# Designing a minibinder against a Chloroflexota nucleoside phosphorylase domain-containing protein

Target sequence: MKNIVVLISANSEWRAVKEILSGHAPQIVSTPVGESFNLQLASFDLVFLHGGWGKISAAATAQYAIDHFRADLLVNLGTCGGLDGRIETGAVLLVERTLVYDIIEQMGDPQAALEHYSAKLDLSWLDGLPLPAGVQRGLMVSADRDILREDVPMLIERFDAVAGDWESGAIAWVANRNSVRCLILRGVTDIVSPDGGEAYGNIDLFHQRTKTVMGNLIEMLPQFLSHSALAP

Starting binder, 82 residues: QKRLSPEAKQELFEVLDHARDGEGLSSEDQEEAIRIINDSGPSISALYQLAEEIDDDDIRAALEDVIEEYMEFQAFSGGRRR

Modelled complex:
């Protein structure tokens, strides 16, 4: 039997997940890294674990899930910012590779430092899965900072990046370091562009967009898990 | 540094008080706390200073969670990705 842990990083994402699953969520408990609950989704027993934002929290949470919950599969569901021209709002990125772009090596080789904290996820266990509509594969870049409009051309040209977030690079790196299978699905809530898009929604709009993304990811997750059960 | 008005602070703590039992805020209360903060428009640093002044661990944790989600909303509203 596989131990599957679903990692949720941001507070807004976790609040959305709890609302979406309120009719199913049993008992929320505290752990050293965040809240947790168990839930059966389709035929899969899942542990949902809230870890907090940024690479430090995400790395600690991923390692905790491996050691404490004995994860055989780490899943990360969350939102991300799409890079203008690479992906559209409402699309889902199936993360194939990660790179942490806020690593700044000043004494050794800067490229080697970036490579050390880059990860390629082995998704061969998904070979033959027809991707759901709106899902594309690609590189997620991560940093403990907002994606700046002026960085977008460099991220695309230098790294071939599709989207950015704060946590995927840490989660992927920890999973690979521990030889644990990892699935990262991030839904695009907004596009980073020179104009920044619509100036400003209210808090209700922000919550509704987050909830829409998280709901879509939860609904599609069983397809990936069922395919995983067929893989050698 | 812009601080919460006395009226907004009172409203905020009335909502945060629901977290005293250690179970945090309901989703409705979280959203209301963020709305109170957003309408008043305080600086983030002022909010963290307020959190540091709270003795009750449950109330302080609830405010910290609210501040974190408020920052996510602020980045979204500004056209940047947090």
């Amino acid at each position: 039997m596989k131990n599957i842990v679903v990692l949720i990083s941001a507070n807004s994402e976790w609040r959305a997940v709890k609302e979406i699953l309120s009719g199913h969520a049993p008992q929320i408990v505290s752990t050293p890294v965040g809240e947790s609950f168990n839930l059966q989704l389709a035929s899969f027993d899942l542990v949902f674990l809230h870890g907090g934002w940024g690479k430090i929290s995400a790395a600690a949470t991923a390692q905790y899930a491996i050691d404490h919950f004995r994860a055989d599969l780490l899943v990360n569901l969350g939102t991300c910012g799409g890079l203008d021209g690479r992906i559209e709002t409402g699309a889902v990125l199936l993360v194939e590779r990660t790179l942490v772009y806020d690593i700044i090596e000043q004494m050794g080789d800067p490229q080697a430092a970036l490579e050390h904290y880059s990860a390629k996820l082995d998704l061969s266990w998904l070979d033959g899965l027809p991707l759901p509509a709106g899902v594309q594969r690609g590189l997620m870049v991560s940093a403990d900072r907002d994606i700046l409009r002026e960085d977008v051309p460099m991220l695309i040209e230098r790294f071939d990046a599709v989207a950015g977030d704060w946590e995927s690079g840490a989660i992927a790196w920890v999973a690979n370091r521990n030889s644990v299978r990892c699935l990262i699905l991030r839904g695009v809530t907004d596009i980073v562009s020179p104009d920044g898009g619509e100036a400003y929604g209210n808090i209700d709009l922000f919550h509704q967009r987050t909830k829409t993304v998280m709901g879509n990811l939860i609904e599609m997750l069983p397809q990936f898990l069922s395919h995983s059960a067929l893989a050698p | 540094q812009k601080r919460l008005s006395p009226e907004a602070k009172q409203e905020l703590f009335e909502v945060l008080d629901h977290a005293r039992d250690g179970e945090g805020l309901s989703s409705e209360d979280q959203e209301e706390a963020i709305r109170i903060i957003n309408d008043s428009g305080p600086s983030i640093s002022a909010l963290y200073q307020l959190a540091e002044e709270i003795d009750d661990d449950d109330i302080r944790a609830a405010l910290e969670d609210v501040i974190e989600e408020y920052m996510e909303f602020q980045a979204f509203s500004g056209g940047r990705r947090r």

All structures and binding changes described here were predicted computationally, and none was observed in an experiment.

## The binder's fourth helix and tail

Trial 1 made the swap F76->I in the starting binder, which served as the template, the best design so far. F76, in the fourth helix, had rested against target F206 and R209. The swap was predicted to weaken binding. I76 kept F206 and met target D190 and Y200 instead of R209; its shorter, branched side chain may have fitted this partly aromatic surface less well.

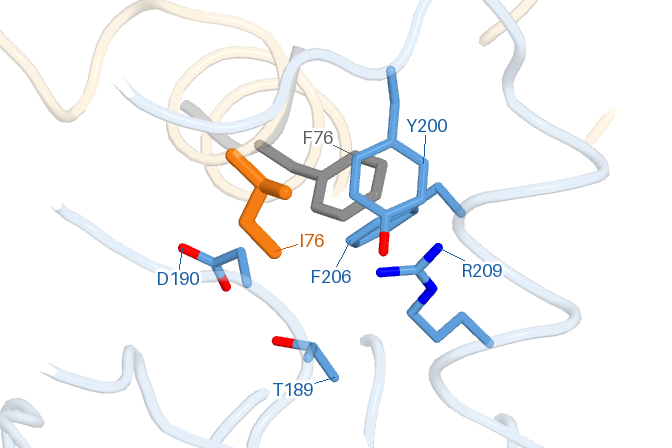
F76->I near target Y200, F206 and R209, with the old side chain gray, the new one orange and target residues blue. These views use one predicted model apiece and draw its polar contacts as dashes; the description keeps to bonds found in a majority of the models.

Trial 2 tried F76->L at the same contact with target F206 and R209. The predicted change in binding was a decrease. L76 lay against target Y200 and F206, and binder R81 gained a salt bridge to target D190. Hydrophobicity alone was apparently insufficient at position 76.

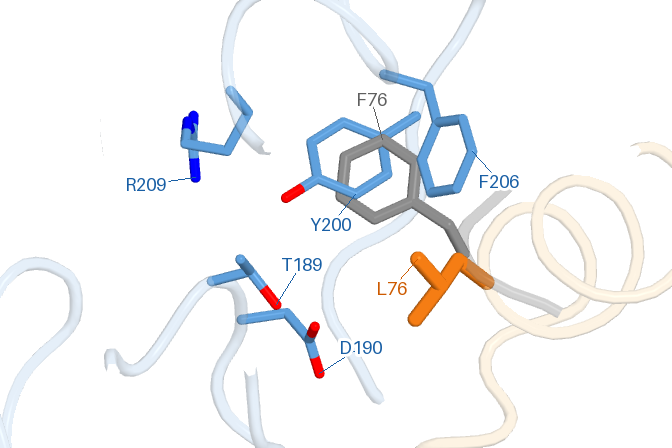
F76->L near target Y200, F206 and R209.

Trial 3 combined I34->V, E68->S, F73->M and R81->Y. I34 had touched target I203, E68 had hydrogen-bonded to target N11 and W53, F73 had covered target G201, N202, I203 and F206, and R81 had held target T79 and I147. The modelled interaction suffered greatly. No reliable complex emerged, so the loss could not be traced to one swap.

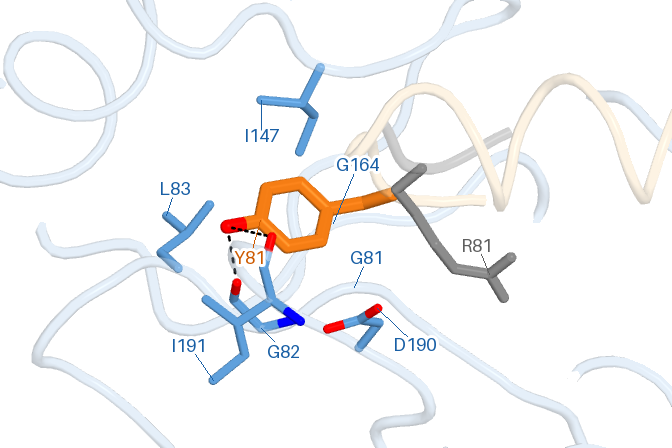
R81->Y near target G81, I147 and D190.

Trial 4 isolated E68->T, replacing the glutamate bonded to target N11 and W53. Interaction with the target was predicted to be favoured, and this variant became the template. T68 simply leaned on N11, while binder R81 formed a salt bridge with target D190. A compact side chain may have suited this spot better than a long, charged one whose hydrogen bonds competed with water.

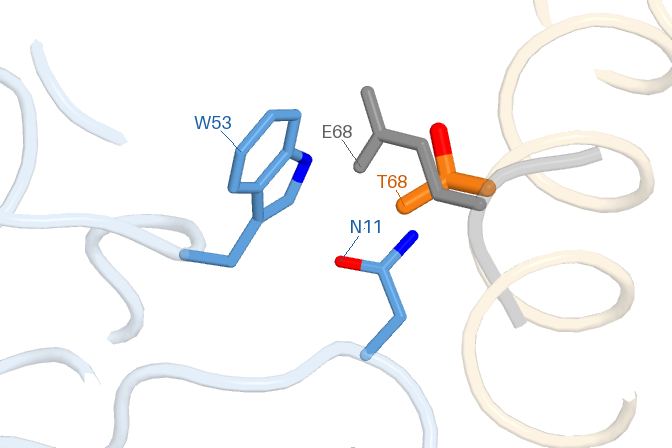
E68->T beside target N11 and W53.

## Charged and aromatic contacts across both helices

Trial 5 introduced E31->Q, F73->W, F76->Y and R81->E. E31, in the second helix, had paired with target R15, both phenylalanines had touched target F206, and R81 had bound target T79, I147 and D190. Together the swaps weakened predicted binding. Q31 hydrogen-bonded to target R15 and D204, both new rings retained F206, and E81 paired with target R149. Binder R80 and R82 lost their contacts with target D146 and W166, so the new bonds perhaps failed to repay the old.

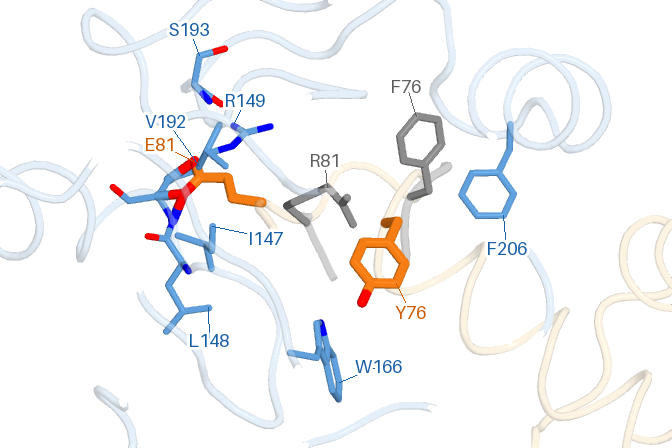
R81->E and F76->Y with target I147, R149 and F206.

Trial 6 made E31->D, E72->R and R82->I. E31 had paired with target R15, E72 had hydrogen-bonded to the backbone of target N11 and S12, and R82 had touched target W166. Computed binding fell sharply, leaving no dependable pose. Backbone amides at the start of a helix welcome a carboxylate, which arginine could not supply, although the other swaps may have contributed.

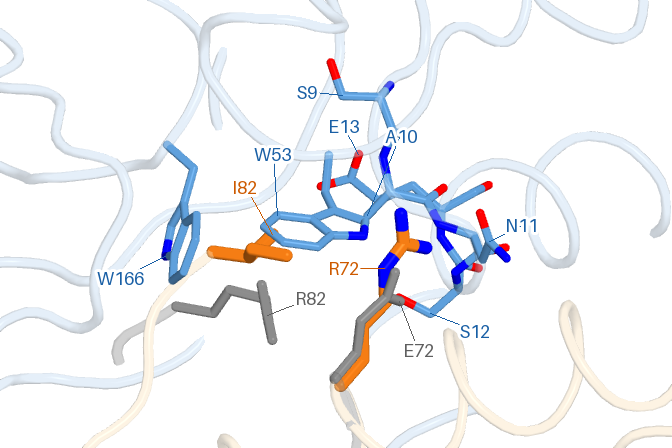
E72->R and R82->I, overlaid on the template's pose, near target N11, S12 and W166.

Trial 7 combined F73->L, F76->Y, R81->E and R82->Y. The phenylalanines had shared target F206, R81 had paired with target D190, and R82 had met target W166. The predicted interaction suffered badly, and the binder could not be placed with confidence. Losing a ring while reversing a charge near D190 was a plausible cause.

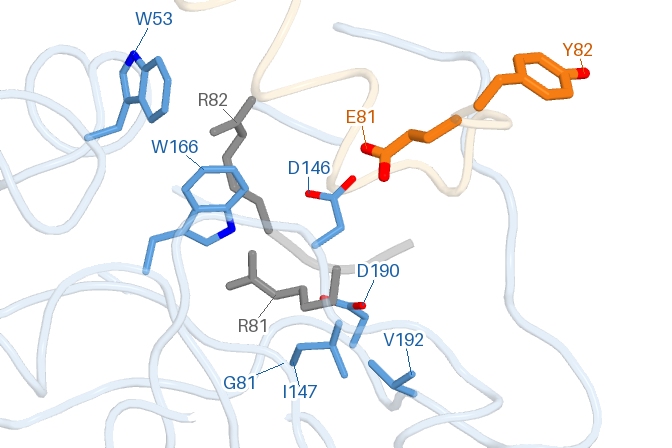
R81->E and R82->Y, overlaid on the template's pose, near target D146, W166 and D190.

Trial 8 made E69->L, F73->L and F76->S. E69 had formed a salt bridge with target R15, while the two rings had covered target Y200, I203 and F206 between them. Interaction was strongly disfavoured in the prediction, with no trustworthy pose. The variant probably gave up too much charge pairing and nonpolar surface at once.

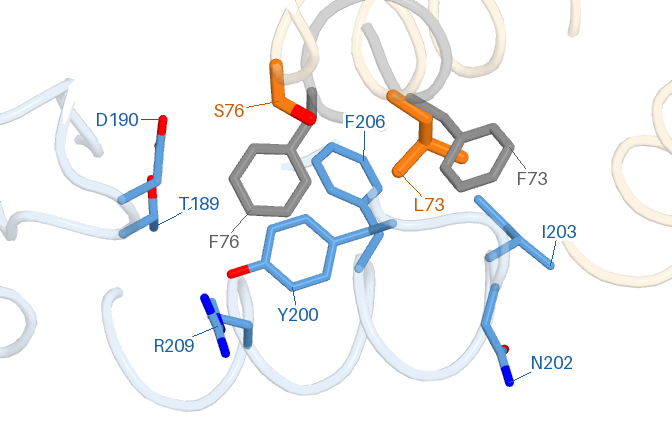
F73->L and F76->S, overlaid on the template's pose, near target Y200, I203 and F206.

Trial 9 tested R81->K alone, at the tail residue that had bonded to target T79, C80, I147 and D190. The swap left predicted binding about unchanged, and the template was kept. K81 made no lasting contact, and binder E31 lost its salt bridge to target R15. The arginine's contacts therefore seemed to contribute less than their appearance suggested.

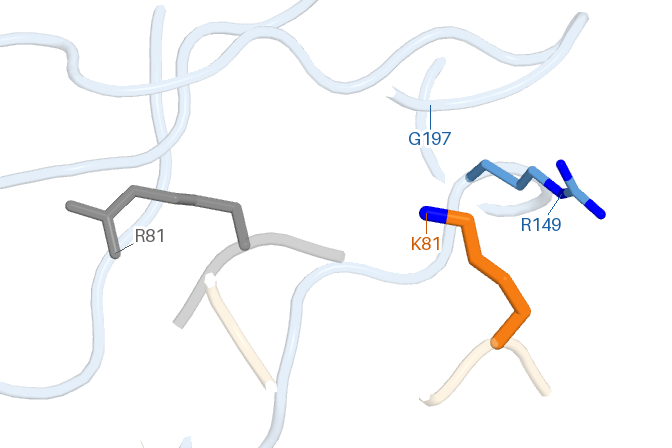
R81->K near target R149 and G197, with the old binder overlaid on the new pose.

## The faces opposite target R15 and I203

Trial 10 combined Q30->T, I34->S and F76->M. Q30 had touched target R15, I34 target I203, and F76 target D190, Y200 and F206. Predicted binding increased, and all three swaps entered the template. T30 and S34 kept their partners, while M76 met target T79 and F206. The pose shifted, and binder E31 left target D204's like charge to touch target H207 and pair with K211. Smaller side chains on the second helix and a flexible methionine may have allowed this reseating, but none was tested alone.

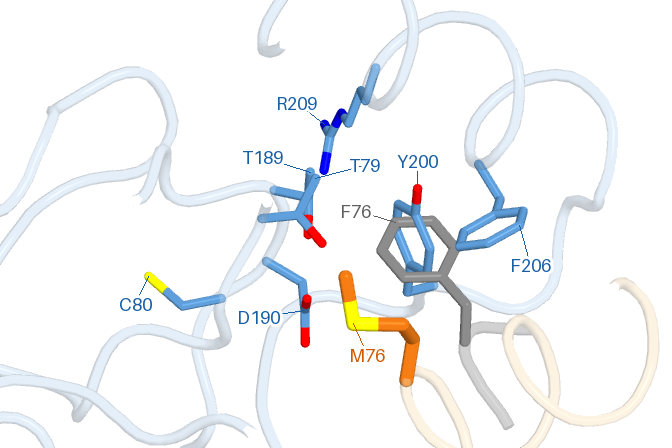
F76->M near target T79, Y200 and F206.

Trial 11 made S27->D, R35->Q, Q74->L and S77->A. S27 had hydrogen-bonded to target R15 and E19, R35 had paired with target D204, Q74 had no steady partner, and S77 had grazed target Y200. The modelled interaction suffered. D27 gained a salt bridge to R15 but sat close to the negative E19, and Q35 only brushed D204. That repulsion and the lost ion pair were likely costs.

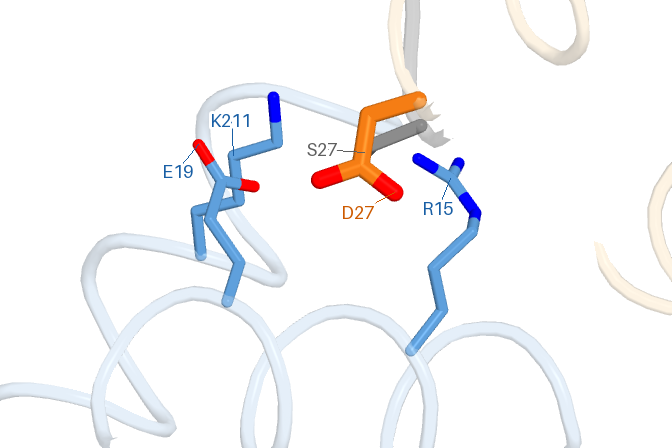
S27->D beside target R15, E19 and K211.

Trial 12 introduced T30->E, E31->D, E72->G and S77->G. T30 had touched target R15, E31 had paired with target R15 and K211, E72 had bonded to target N11 and S12, and S77 had skimmed target Y200. Binding was predicted to be strongly disfavoured, and no credible pose remained. Glycine removed the carboxylate at position 72 and may also have loosened the helix.

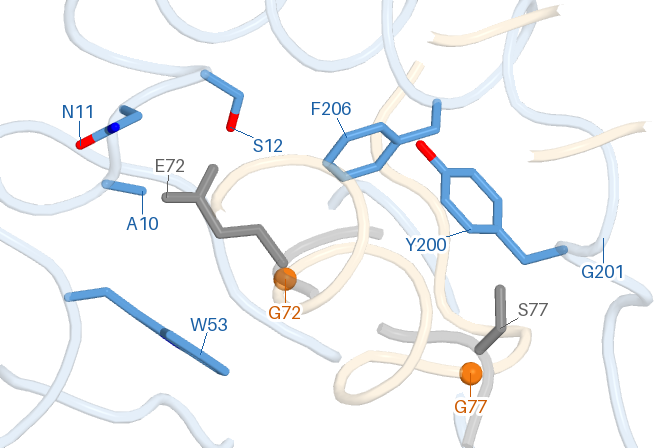
E72->G and S77->G, overlaid on the template's pose, near target N11, S12 and Y200.

Trial 13 made D65->E, E72->T and Q74->E. D65 had only brushed target N11, E72 had bonded to target N11 and S12, and Q74 had lacked a regular contact. These swaps greatly weakened predicted binding, and the pose became uncertain. Since only E72 had been well engaged, threonine's short reach and lack of charge were the likeliest explanation.

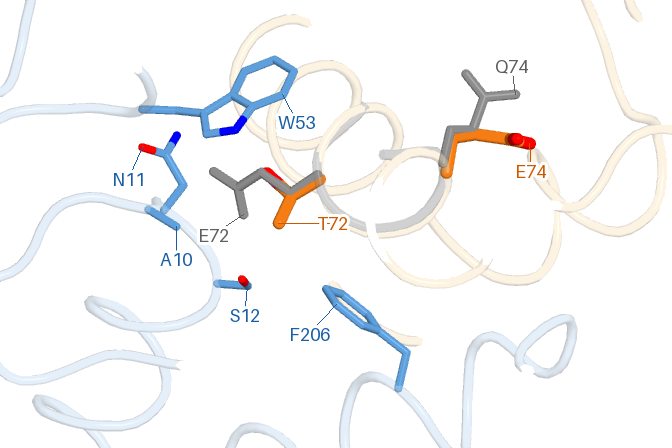
E72->T and Q74->E, overlaid on the template's pose, near target N11, S12 and W53.

## The rim of the interface

Trial 14 combined S34->A, S77->D, R80->E and R82->A. S34 had touched target I203, S77 had grazed target Y200, R80 had rested on Y200, and R82 had no fixed partner. The computed change was a large decrease in binding. D77 hydrogen-bonded to the backbone of target G201, but the other new residues made only glancing contacts. Added negative charge near target D190 may have hurt, though the contacts did not settle the cause.

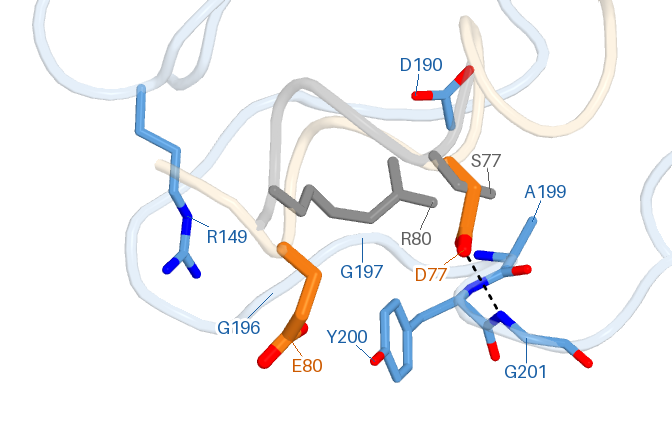
R80->E and S77->D near target D190, Y200 and G201.

Trial 15 made E31->K, N38->E, A75->P and R82->L. E31 had paired with target R15 and K211, N38 had touched target I203, A75 had nestled against target W53 and W166, and R82 had been unengaged. The predicted interaction suffered severely, with no convincing complex. Lysine would have faced positive charges, and proline could have broken the fourth helix.

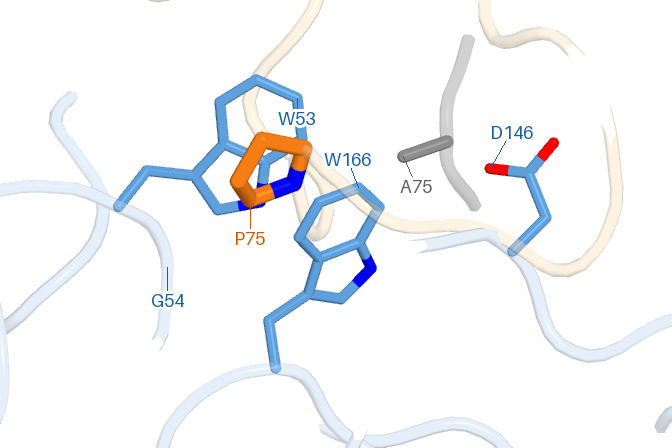
A75->P, overlaid on the template's pose, beside target W53 and W166.

Trial 16 introduced S34->T, F73->I, A75->V and R82->H. S34 had met target I203, F73 target G201, N202, I203 and F206, and A75 the two target tryptophans, while R82 had no stable contact. Interaction was heavily disfavoured in the model. I73 retained only I203 and F206, whereas T34 and V75 kept their partners. The lost ring and added beta-branching, which helices tolerate poorly, may have been responsible.

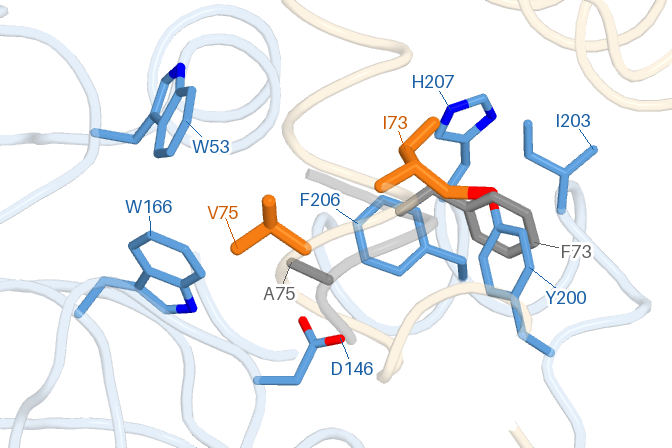
F73->I and A75->V with target W53, W166, I203 and F206.

Trial 17 combined N38->D, G41->E, E52->A and Q74->L. Only N38 had a steady contact, with target I203. The swaps were predicted to strengthen binding, and the variant became the template. D38 hydrogen-bonded to the backbone of I203, while the other new residues stayed clear of the target. Binder E69 gained a hydrogen bond to target H207, and F73 reached target Y200. The aspartate offered the most direct explanation, but effects on the binder's own fold could not be excluded.

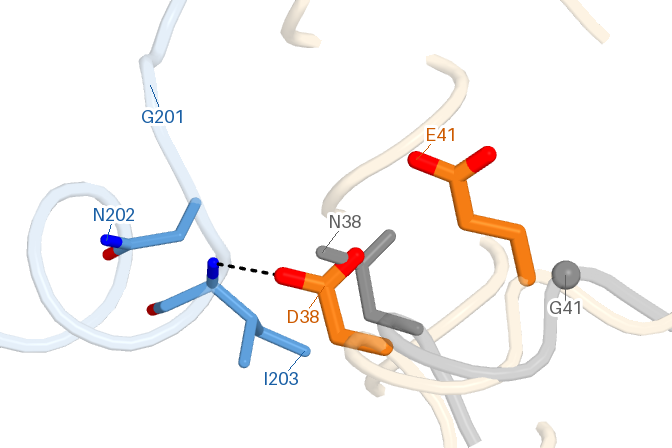
N38->D and G41->E with target G201, N202 and I203.

## What the target favours

The design from trial 17 was the best overall, with a confidently modelled interface and predicted binding far stronger than at the start. It carried Q30->T, I34->S, N38->D, G41->E, E52->A, E68->T, Q74->L and F76->M.

Final binder: QKRLSPEAKQELFEVLDHARDGEGLSSEDTEEASRIIDDSEPSISALYQLAAEIDDDDIRAALEDVITEYMEFLAMSGGRRR

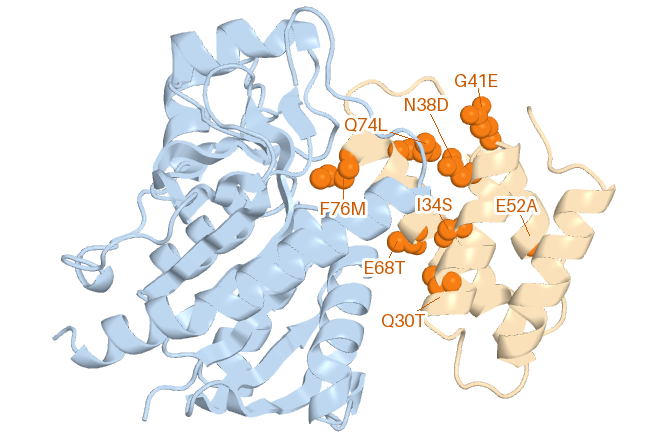
The final complex, with the target pale blue, the binder pale orange and the changed side chains as orange spheres.

The predictions favoured an interface carried by the binder's second and fourth helices. Its polar anchors were E72 against the backbone of target N11 and S12, E31 and E69 against target R15, R35 against target D204, and D38 against the backbone of target I203. Its nonpolar centre was F73 and a flexible M76 over target Y200 and F206, with a small A75 beside target W166. Compact polar residues suited binder positions 27, 30, 34 and 68, whereas the tail made no steady contact in the final complex.

The predictions argued against isoleucine or leucine at binder position 76. Less directly, because these swaps always came with others, they argued against replacing E31, E72 or F73, placing an acid near target E19, making the tail acidic, or putting glycine or proline in the fourth helix.